Side-chain swaps in a nanobody against an archaeal JAB1-family protease

The nanobody covered a largely nonpolar surface of its target, a metal-dependent protease of the PAD1/JAB1 superfamily from Nitrososphaerota. That surface comprised one face of a helix and the neighboring strands and loops, with acidic residues along one edge. Nothing was measured in a laboratory: all structures were predicted, and each effect was called from a computed interface score.

Target sequence: MNILVLGGNTRELLSSHAAASEPHESCALLFGDEQEDRTVVREVYPARNADESPVSFSISPEELIRGYVKAGEMGLDVVGIFHSHPSSEAAPSGKDRQYMITNPVPWLIYSGIDGSFRAYILDGDIAEIRVC

Starting nanobody: QVQLQESGGGLVQAGGSLRLSCAKSGRTSSNYNMGWFRQAPGKEREFVAAILLLGGYTNYADSVKGRFTILRDKGMNTAYLQMNSLEPEDTAVYYCAAFRGVEWEVESIDFWGQGTQVTVSS

Folding the sequences together gives this model.
């Protein structure tokens, strides 16, 4: 079971990114390092939601590649993906669950309703993990 | 550490097809992109195909475009290389590769499989 550790000002950066994107879902790549039973986020790479939608998100292939290149330049790995729910809880939607199955990195979700961050991984099933 | 095990190699006639599989195992806390490289006798190991874990983006060497297809299963622990319209020049040891970046270079690969021989007879 993994713990997702949000280093530095990650929470502030992500919540500000989410607020700036409203009413659309915001998204970002999370850069950092994987350790024994935890993932440590060290940098946030804000990404454009190519769906421009309040209920879904996507990141273009070109932007994903740019993110991988940027992480490498910083000596970091792409360790997770973030998106926001402007008007719902920080839990995976049906669409989110489909994407998580085919994109099995840690997922960090932010709720615009209550300001919470919740994280999920695929460990057989989709399972919530602790956010520190 | 990540371990990679290839299977599916063998002898095939020119024009034939073969599917390689690569199973990823061992303890891993990170997700890796997967790809295939090959090495013909007396030649350097060269890129064949890659698939990104996020987004499913694929890339191919020019010499195999349109003939080879890289695929992965939903669990992301197995990658496949479907090889169609095989030519004698495709004869090589095929290596599964795992890597974190998008540089399709031998020097950028984090883990290699043991290799599986593909022999295409004329």
């Amino acid at each position: 079971m993994n713990i997702l550790v949000l280093g530095g000002n990650t929470r502030e950066l992500l919540s500000s990114h989410a607020a700036a994107s409203e009413p659309h879902e915001s998204c970002a790549l999370l850069f950092g390092d994987e350790q024994e039973d935890r993932t440590v986020v060290r940098e946030v790479y804000p990404a454009r939601n190519a769906d421009e939608s309040p209920v879904s998100f996507s990141i273009s292939p070109e932007e994903l590649i740019r993110g991988y290149v940027k992480a490498g330049e910083m000596g970091l790995d792409v360790v997770g993906i973030f998106h926001s729910h402007p008007s719902s809880e920080a839990a995976p939607s049906g669409k989110d669950r489909q994407y998580m199955i085919t994109n099995p990195v840690p997922w960090l979700i932010y709720s615009g309703i209550d300001g919470s961050f919740r994280a999920y991984i695929l460990d057989g099933d989709i399972a919530e993990i602790r956010v520190c | 550490q990540v371990q990679l095990q290839e299977s599916g190699g063998g002898l095939v006639q020119a024009g034939g097809s073969l599917r390689l599989s690569c199973a990823k195992s061992g303890r891993t806390s990170s997700n890796y992109n997967m790809g295939w490289f090959r090495q013909a006798p007396g030649k350097e190991r060269e890129f064949v195909a890659a698939i990104l874990l996020l987004g499913g983006y694929t890339n191919y060497a020019d010499s195999v475009k349109g003939r080879f297809t890289i695929l992965r299963d939903k669990g992301m622990n197995t990658a496949y290389l479907q090889m169609n319209s095989l030519e004698p020049e495709d004869t090589a040891v095929y290596y599964c590769a795992a890597f974190r970046g998008v540089e399709w270079e031998v020097e950028s690969i984090d883990f290699w499989g043991q290799g599986t021989q593909v022999t295409v007879s004329s």

Residues were numbered sequentially along each chain, without an antibody numbering scheme. In the starting model, the binder's CDR2 loop lay against target L64, Y68 and V105, while CDR1 reached target E34 and CDR3 reached target D77. Every swap was made in the binder, and each round was built on and compared with the running best.

Round 1 tested L54A/G55N in CDR2, which was far inferior by the score. Binder L54 had rested against target L64, Y68, N103 and V105, and the backbone of G55 had hydrogen-bonded to target N103. The variant could not be placed reliably. Alanine may have left a cavity, or asparagine may have suited the nonpolar surroundings poorly, but the pairing left the cause open.

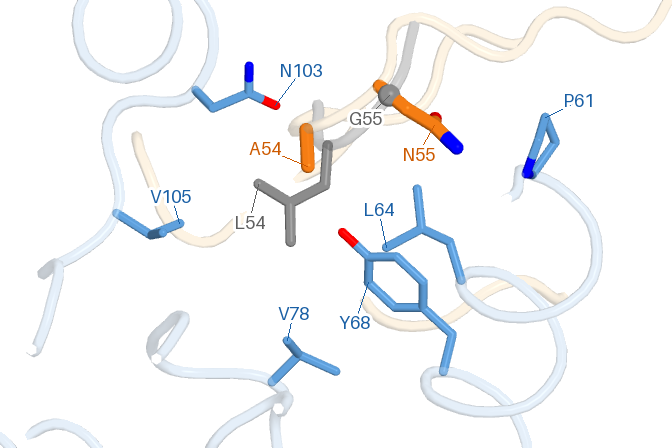
L54A/G55N laid onto the earlier pose near target L64, Y68, N103 and V105, with old side chains in gray, new ones in orange and target residues in blue. Each close-up shows one of several predicted models, with close polar atoms joined by dashes; the text goes by what most predictions agree on, which may be fewer bonds.

In round 2, R100I in CDR3 underperformed by a wide margin in silico. The arginine had formed a salt bridge with target D77, and with isoleucine the model found no dependable binding mode. A short, uncharged side chain cannot pair with a carboxylate, so the lost bridge was the likely cause.

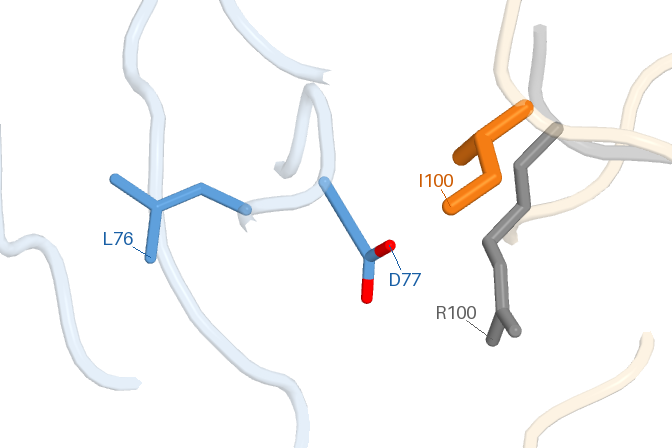
R100I beside target L76 and D77.

G55F, in round 3, outperformed the starting design in silico. The phenylalanine kept the backbone hydrogen bond to target N103 and added contacts with target F57, I59 and I81, apparently filling a hydrophobic pocket that glycine had left empty. Nearby, binder L52 gained target L64, binder L54 gained target I81, and binder Y57 exchanged its contact with target I65 for a hydrogen bond to the target's I59 backbone. This variant became the running best.

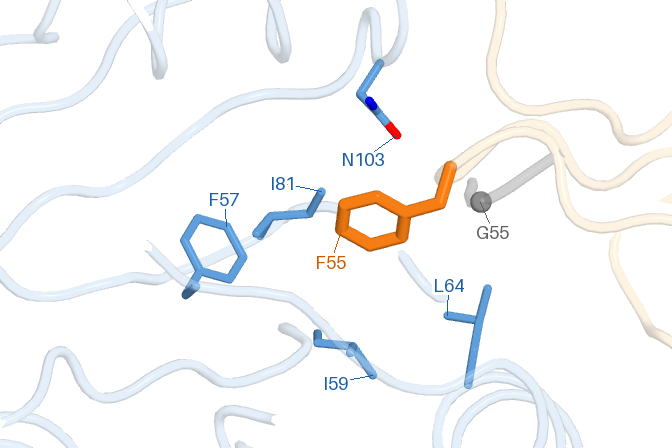
G55F among target F57, I59, L64, I81 and N103.

Round 4 introduced L52F/L53I in CDR2 and was inferior by the score. Binder F52 added target I65 to the leucine's contacts with L64 and Y68. However, binder I53 held only target P104, where leucine had also reached V105, and binder L54 lost target I81. Either the larger ring or the branched isoleucine could have unsettled the loop.

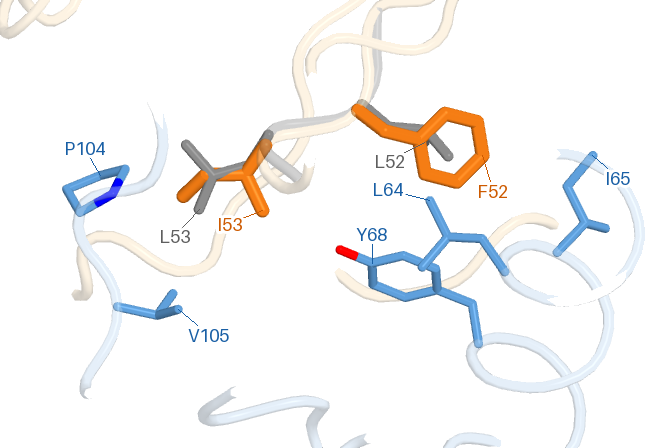
L52F/L53I with target L64, I65, Y68, P104 and V105.

With F55L in round 5, the design underperformed in silico. Leucine preserved the backbone bond to target N103 and the contact with I59, but touched target L64 and Y99 in place of F57 and I81. Binder Y57 regained target I65 while losing S60 and its bond to the I59 backbone, and binder S29 lost its bond to target E34. The smaller side chain probably filled the pocket less completely than the ring.

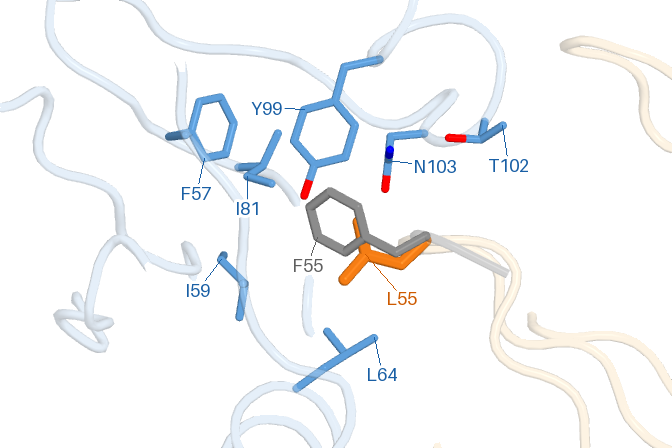
F55L surrounded by target F57, I59, L64, I81, Y99 and N103.

S30K, the CDR1 swap of round 6, left the score essentially unchanged. The serine had only grazed target P104, and the lysine made no lasting contact, so there seemed little to lose or gain. The serine was kept.

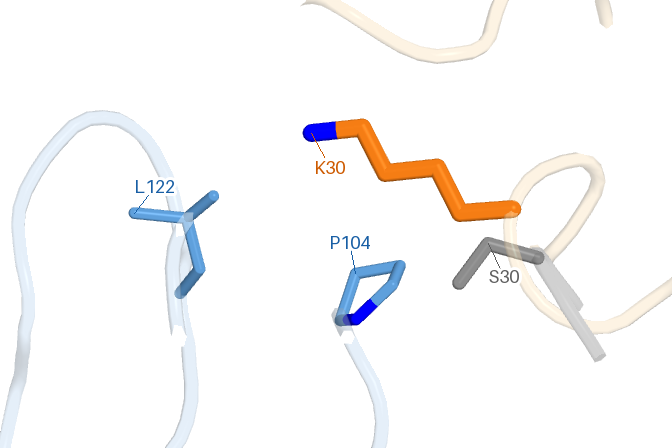
S30K near target P104 and L122.

Round 7 combined L54I/Y57N, and the pair was markedly inferior by the score. Binder L54 had nestled against target L64, I81 and V105, while binder Y57 had covered target S60, P61 and L64 and bonded to the I59 backbone. No trustworthy complex emerged. Isoleucine branches closer to the backbone than leucine, and asparagine offers much less nonpolar surface than tyrosine, so either could have been responsible.

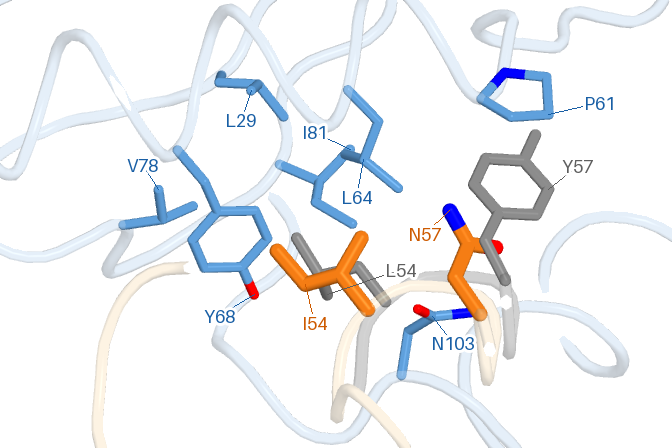
L54I/Y57N with target P61, L64, Y68, V78, I81 and N103.

In round 8, F55T underperformed severely in silico. The ring's contacts with target F57, I59 and I81 gave way to an uncertain placement of the whole binder. Small size alone was an unlikely explanation, since glycine had been tolerated here. Threonine's hydroxyl or its branching next to the backbone may have been the added liability.

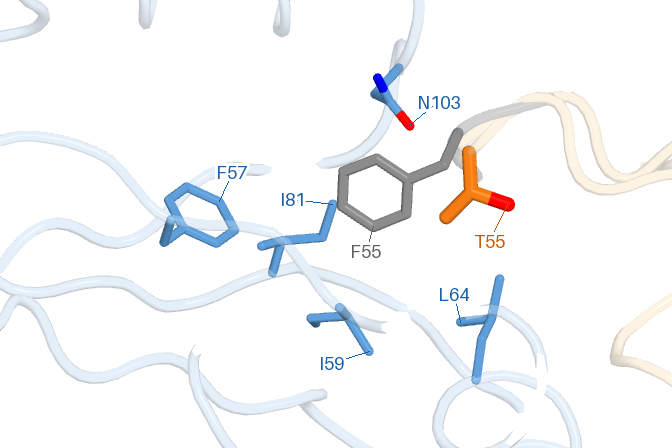
F55T laid onto the earlier pose among target F57, I59, L64, I81 and N103.

Round 9 made the CDR3 swap D110E, which was level with the running best by the score. Neither acid engaged the target steadily, consistent with an extra methylene making no difference. The swap was not retained.

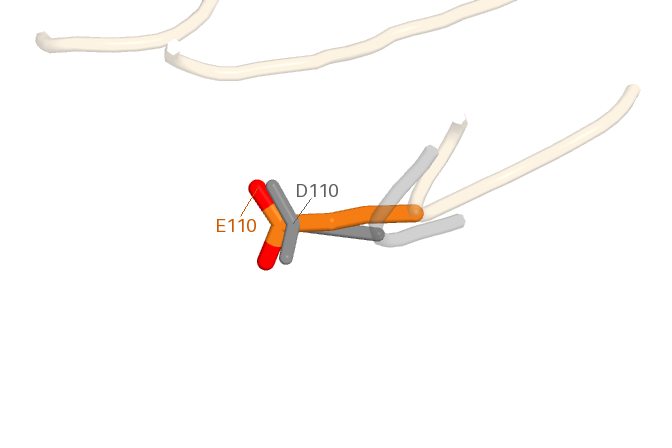
D110E, with no target residue close enough to be drawn.

F55K followed in round 10 and proved far inferior by the score. Phenylalanine had sat among target F57, I59 and I81, whereas the lysine variant had no well-defined position on the target. Lysine had the length to enter this pocket, but burying its charge among nonpolar side chains would probably have been costly.

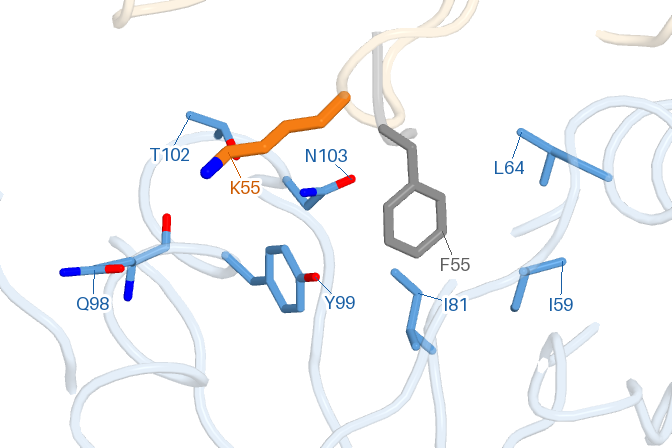
F55K laid onto the earlier pose near target I59, L64, I81, Y99 and N103.

Round 11 tested L54F alone, and it underperformed heavily in silico. The leucine had fitted between target L64, I81 and V105, and the model could not dock the phenylalanine variant with any certainty. Both residues are hydrophobic, which pointed to shape: the site seemed too tight for a rigid ring.

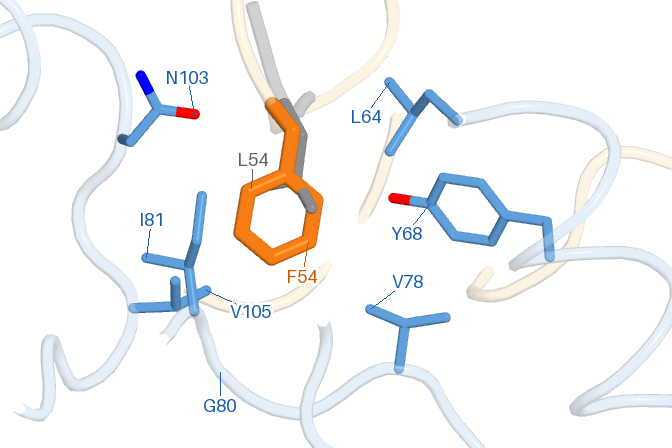
L54F amid target L64, Y68, V78, I81, N103 and V105.

In round 12, S29E in CDR1 performed about as well as the running best in silico. The serine's hydrogen bond to target E34 was replaced by only a glancing contact. That bond evidently contributed little, and the two acids may have had room to avoid each other. The running best stayed as it was.

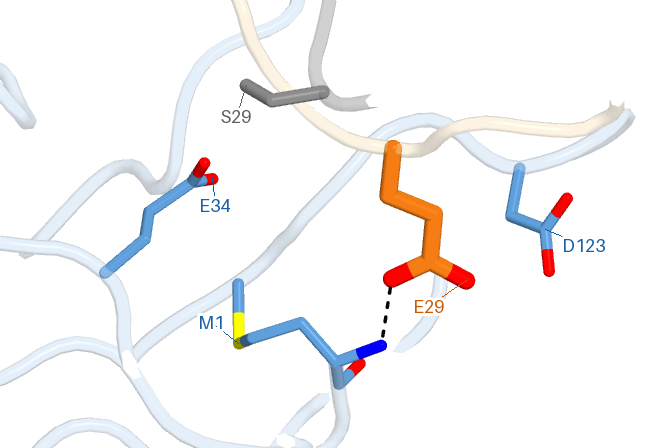
S29E near target M1, E34 and D123.

Y57M, in round 13, was inferior by the score. Methionine kept target P61 and picked up I65, but gave up the tyrosine's contacts with target S60 and L64 and its hydrogen bond to the I59 backbone. Binder N33 also lost a hydrogen bond to target Y68. The slender, flexible side chain apparently did not cover the helix well enough to offset these losses.

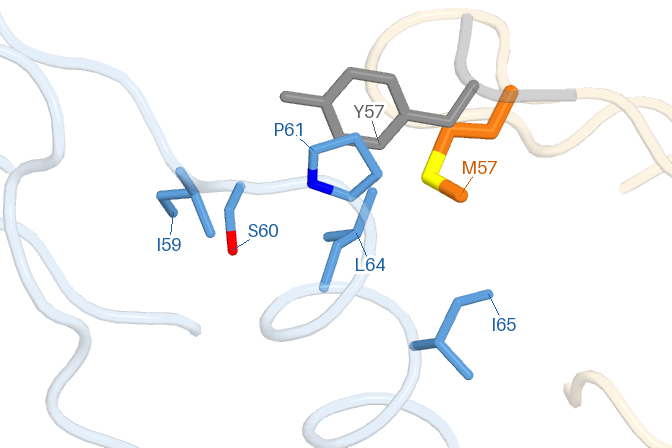
Y57M against target I59, S60, P61, L64 and I65.

Round 14 examined L54Y, which underperformed sharply in silico. The leucine's contacts with target L64, I81 and V105 had no reliably modelled counterpart in the variant. Tyrosine adds a hydroxyl to the ring already tried here, and the similar result supported the inference that the site lacked room for an aromatic residue.

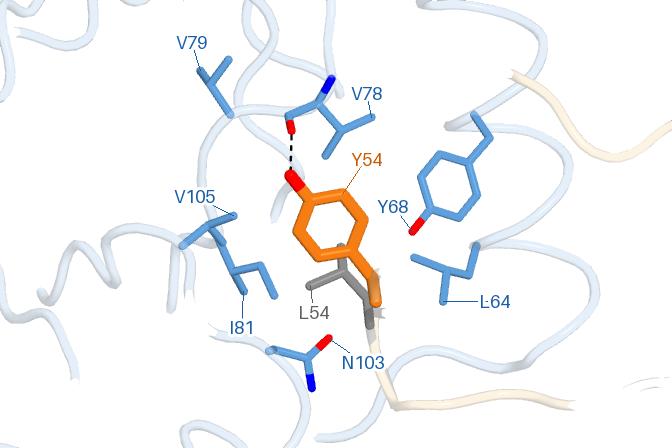
L54Y amid target L64, Y68, V78, I81, N103 and V105.

Round 15 brought N31I in CDR1, and it was superior by the score. The asparagine had hydrogen-bonded to target E34, whereas isoleucine lay against both E34 and D77. Binder S30 gained a hydrogen bond to E34, and framework residue M76 of the binder lost target T102. Acidic side chains have nonpolar stems, and covering these while a neighbor supplied the hydrogen bond may have explained the gain. N31I joined G55F in the running best.

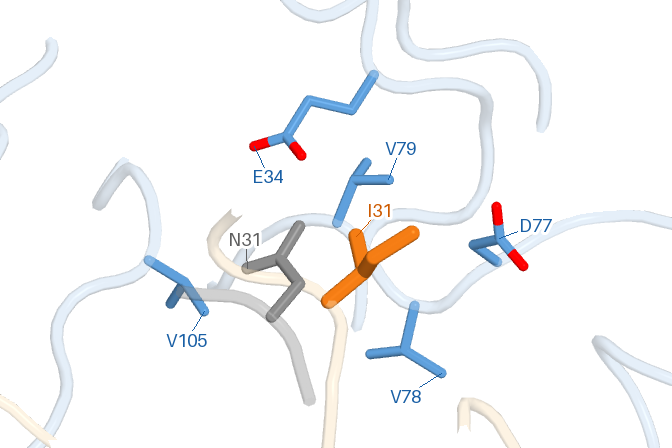
N31I beside target E34, D77, V78, V79 and V105.

In round 16, L53H/Y57L outperformed the running best by a large margin in silico. Binder L53 had leaned on target P104 and V105. Histidine instead lay against target Y68 and hydrogen-bonded both to it and to the target's V78 backbone, as a ring with two polar nitrogens can. Binder L57 gave up target S60 and the bond to the I59 backbone, but spanned P61, L64 and I65 on the helix.

Around them, binder L54 gained a backbone hydrogen bond to target Y68 while binder N33 lost its bond to that residue, and contact with target L64 passed from binder L54 to F55. The new polar network and the nonpolar cover of the helix were both plausible contributors, but neither swap was tested alone. Both were carried forward.

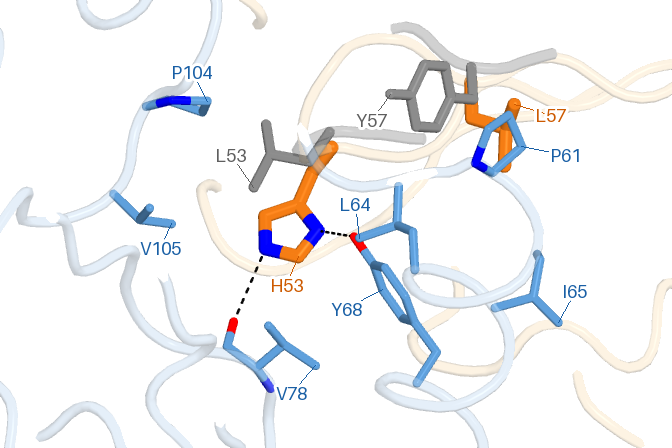
L53H/Y57L with target P61, L64, I65, Y68, V78, P104 and V105.

Round 17 paired L54Y/R100N, which was greatly inferior by the score. Binder L54 had contacted target I81 and V105 and bonded through its backbone to Y68, and binder R100 had bridged to target D77. The variant's placement was unresolved. Crowding at position 54 and the loss of charge at 100 both fitted earlier rounds, though their shares could not be separated.

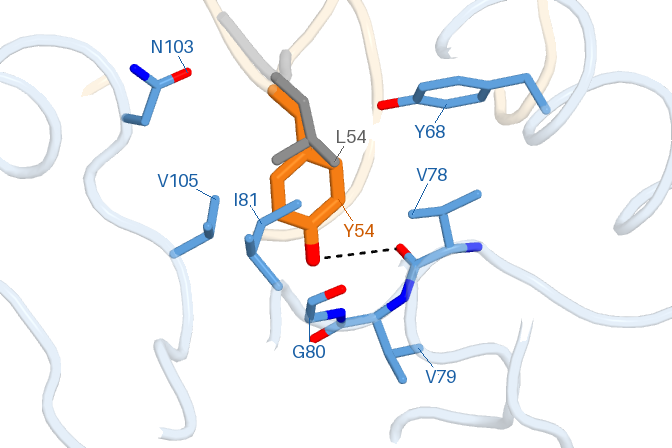
L54Y near target Y68, V78, V79, I81, N103 and V105.

In round 18, F55K/L57F underperformed drastically in silico. Binder F55 had been touching target I59, L64, I81, N103 and W107, and binder L57 had covered target P61, L64 and I65. The model settled on no credible arrangement. Lysine alone had been similarly damaging earlier and could have accounted for this, so little was learned about phenylalanine at binder position 57.

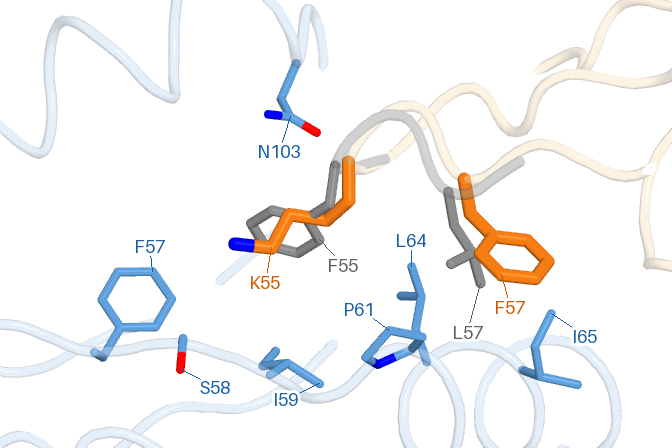
F55K/L57F with target F57, I59, P61, L64, I65 and N103.

The best design overall was that of round 16, carrying N31I/L53H/G55F/Y57L. It was far superior to the start by the score, and its interface was predicted with confidence.

Final nanobody: QVQLQESGGGLVQAGGSLRLSCAKSGRTSSIYNMGWFRQAPGKEREFVAAILHLFGLTNYADSVKGRFTILRDKGMNTAYLQMNSLEPEDTAVYYCAAFRGVEWEVESIDFWGQGTQVTVSS

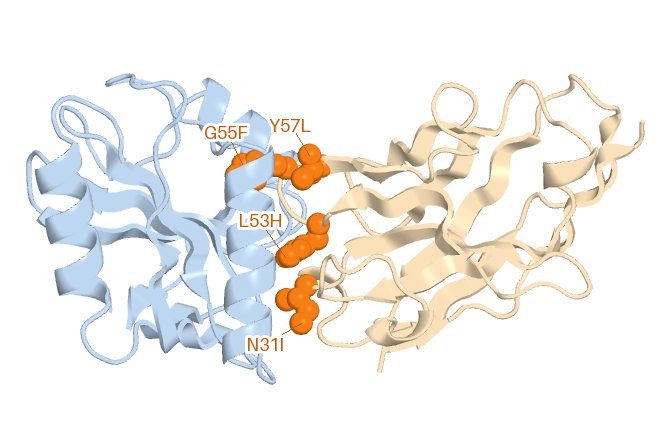
The whole final complex, with the target in pale blue, the binder in pale orange and the side chains that differ from the start as orange spheres.

The predictions favored an interface centered on CDR2. Binder position 55 did best with phenylalanine, which filled the pocket around target I59, L64, I81 and W107 while its backbone bonded to N103. Position 54 favored leucine against target I81 and V105. Histidine at 53, bonded to target Y68 and the V78 backbone, and leucine at 57, across the target helix, were favored as a pair, with binder L52 alongside on target L64 and Y68. At the acidic edge, the models preferred arginine at binder position 100 for target D77, and isoleucine at 31 against target E34 and D77.

The predictions argued against aromatic rings at binder position 54, threonine or lysine at 55, and removal of the positive charge at 100. Leucine at 55 and methionine at 57 carried smaller penalties, and the swaps tried at 29, 30 and 110 made little difference. Expected binding was best served by closely fitted nonpolar side chains at the center, with polar groups placed where the target offered them a partner.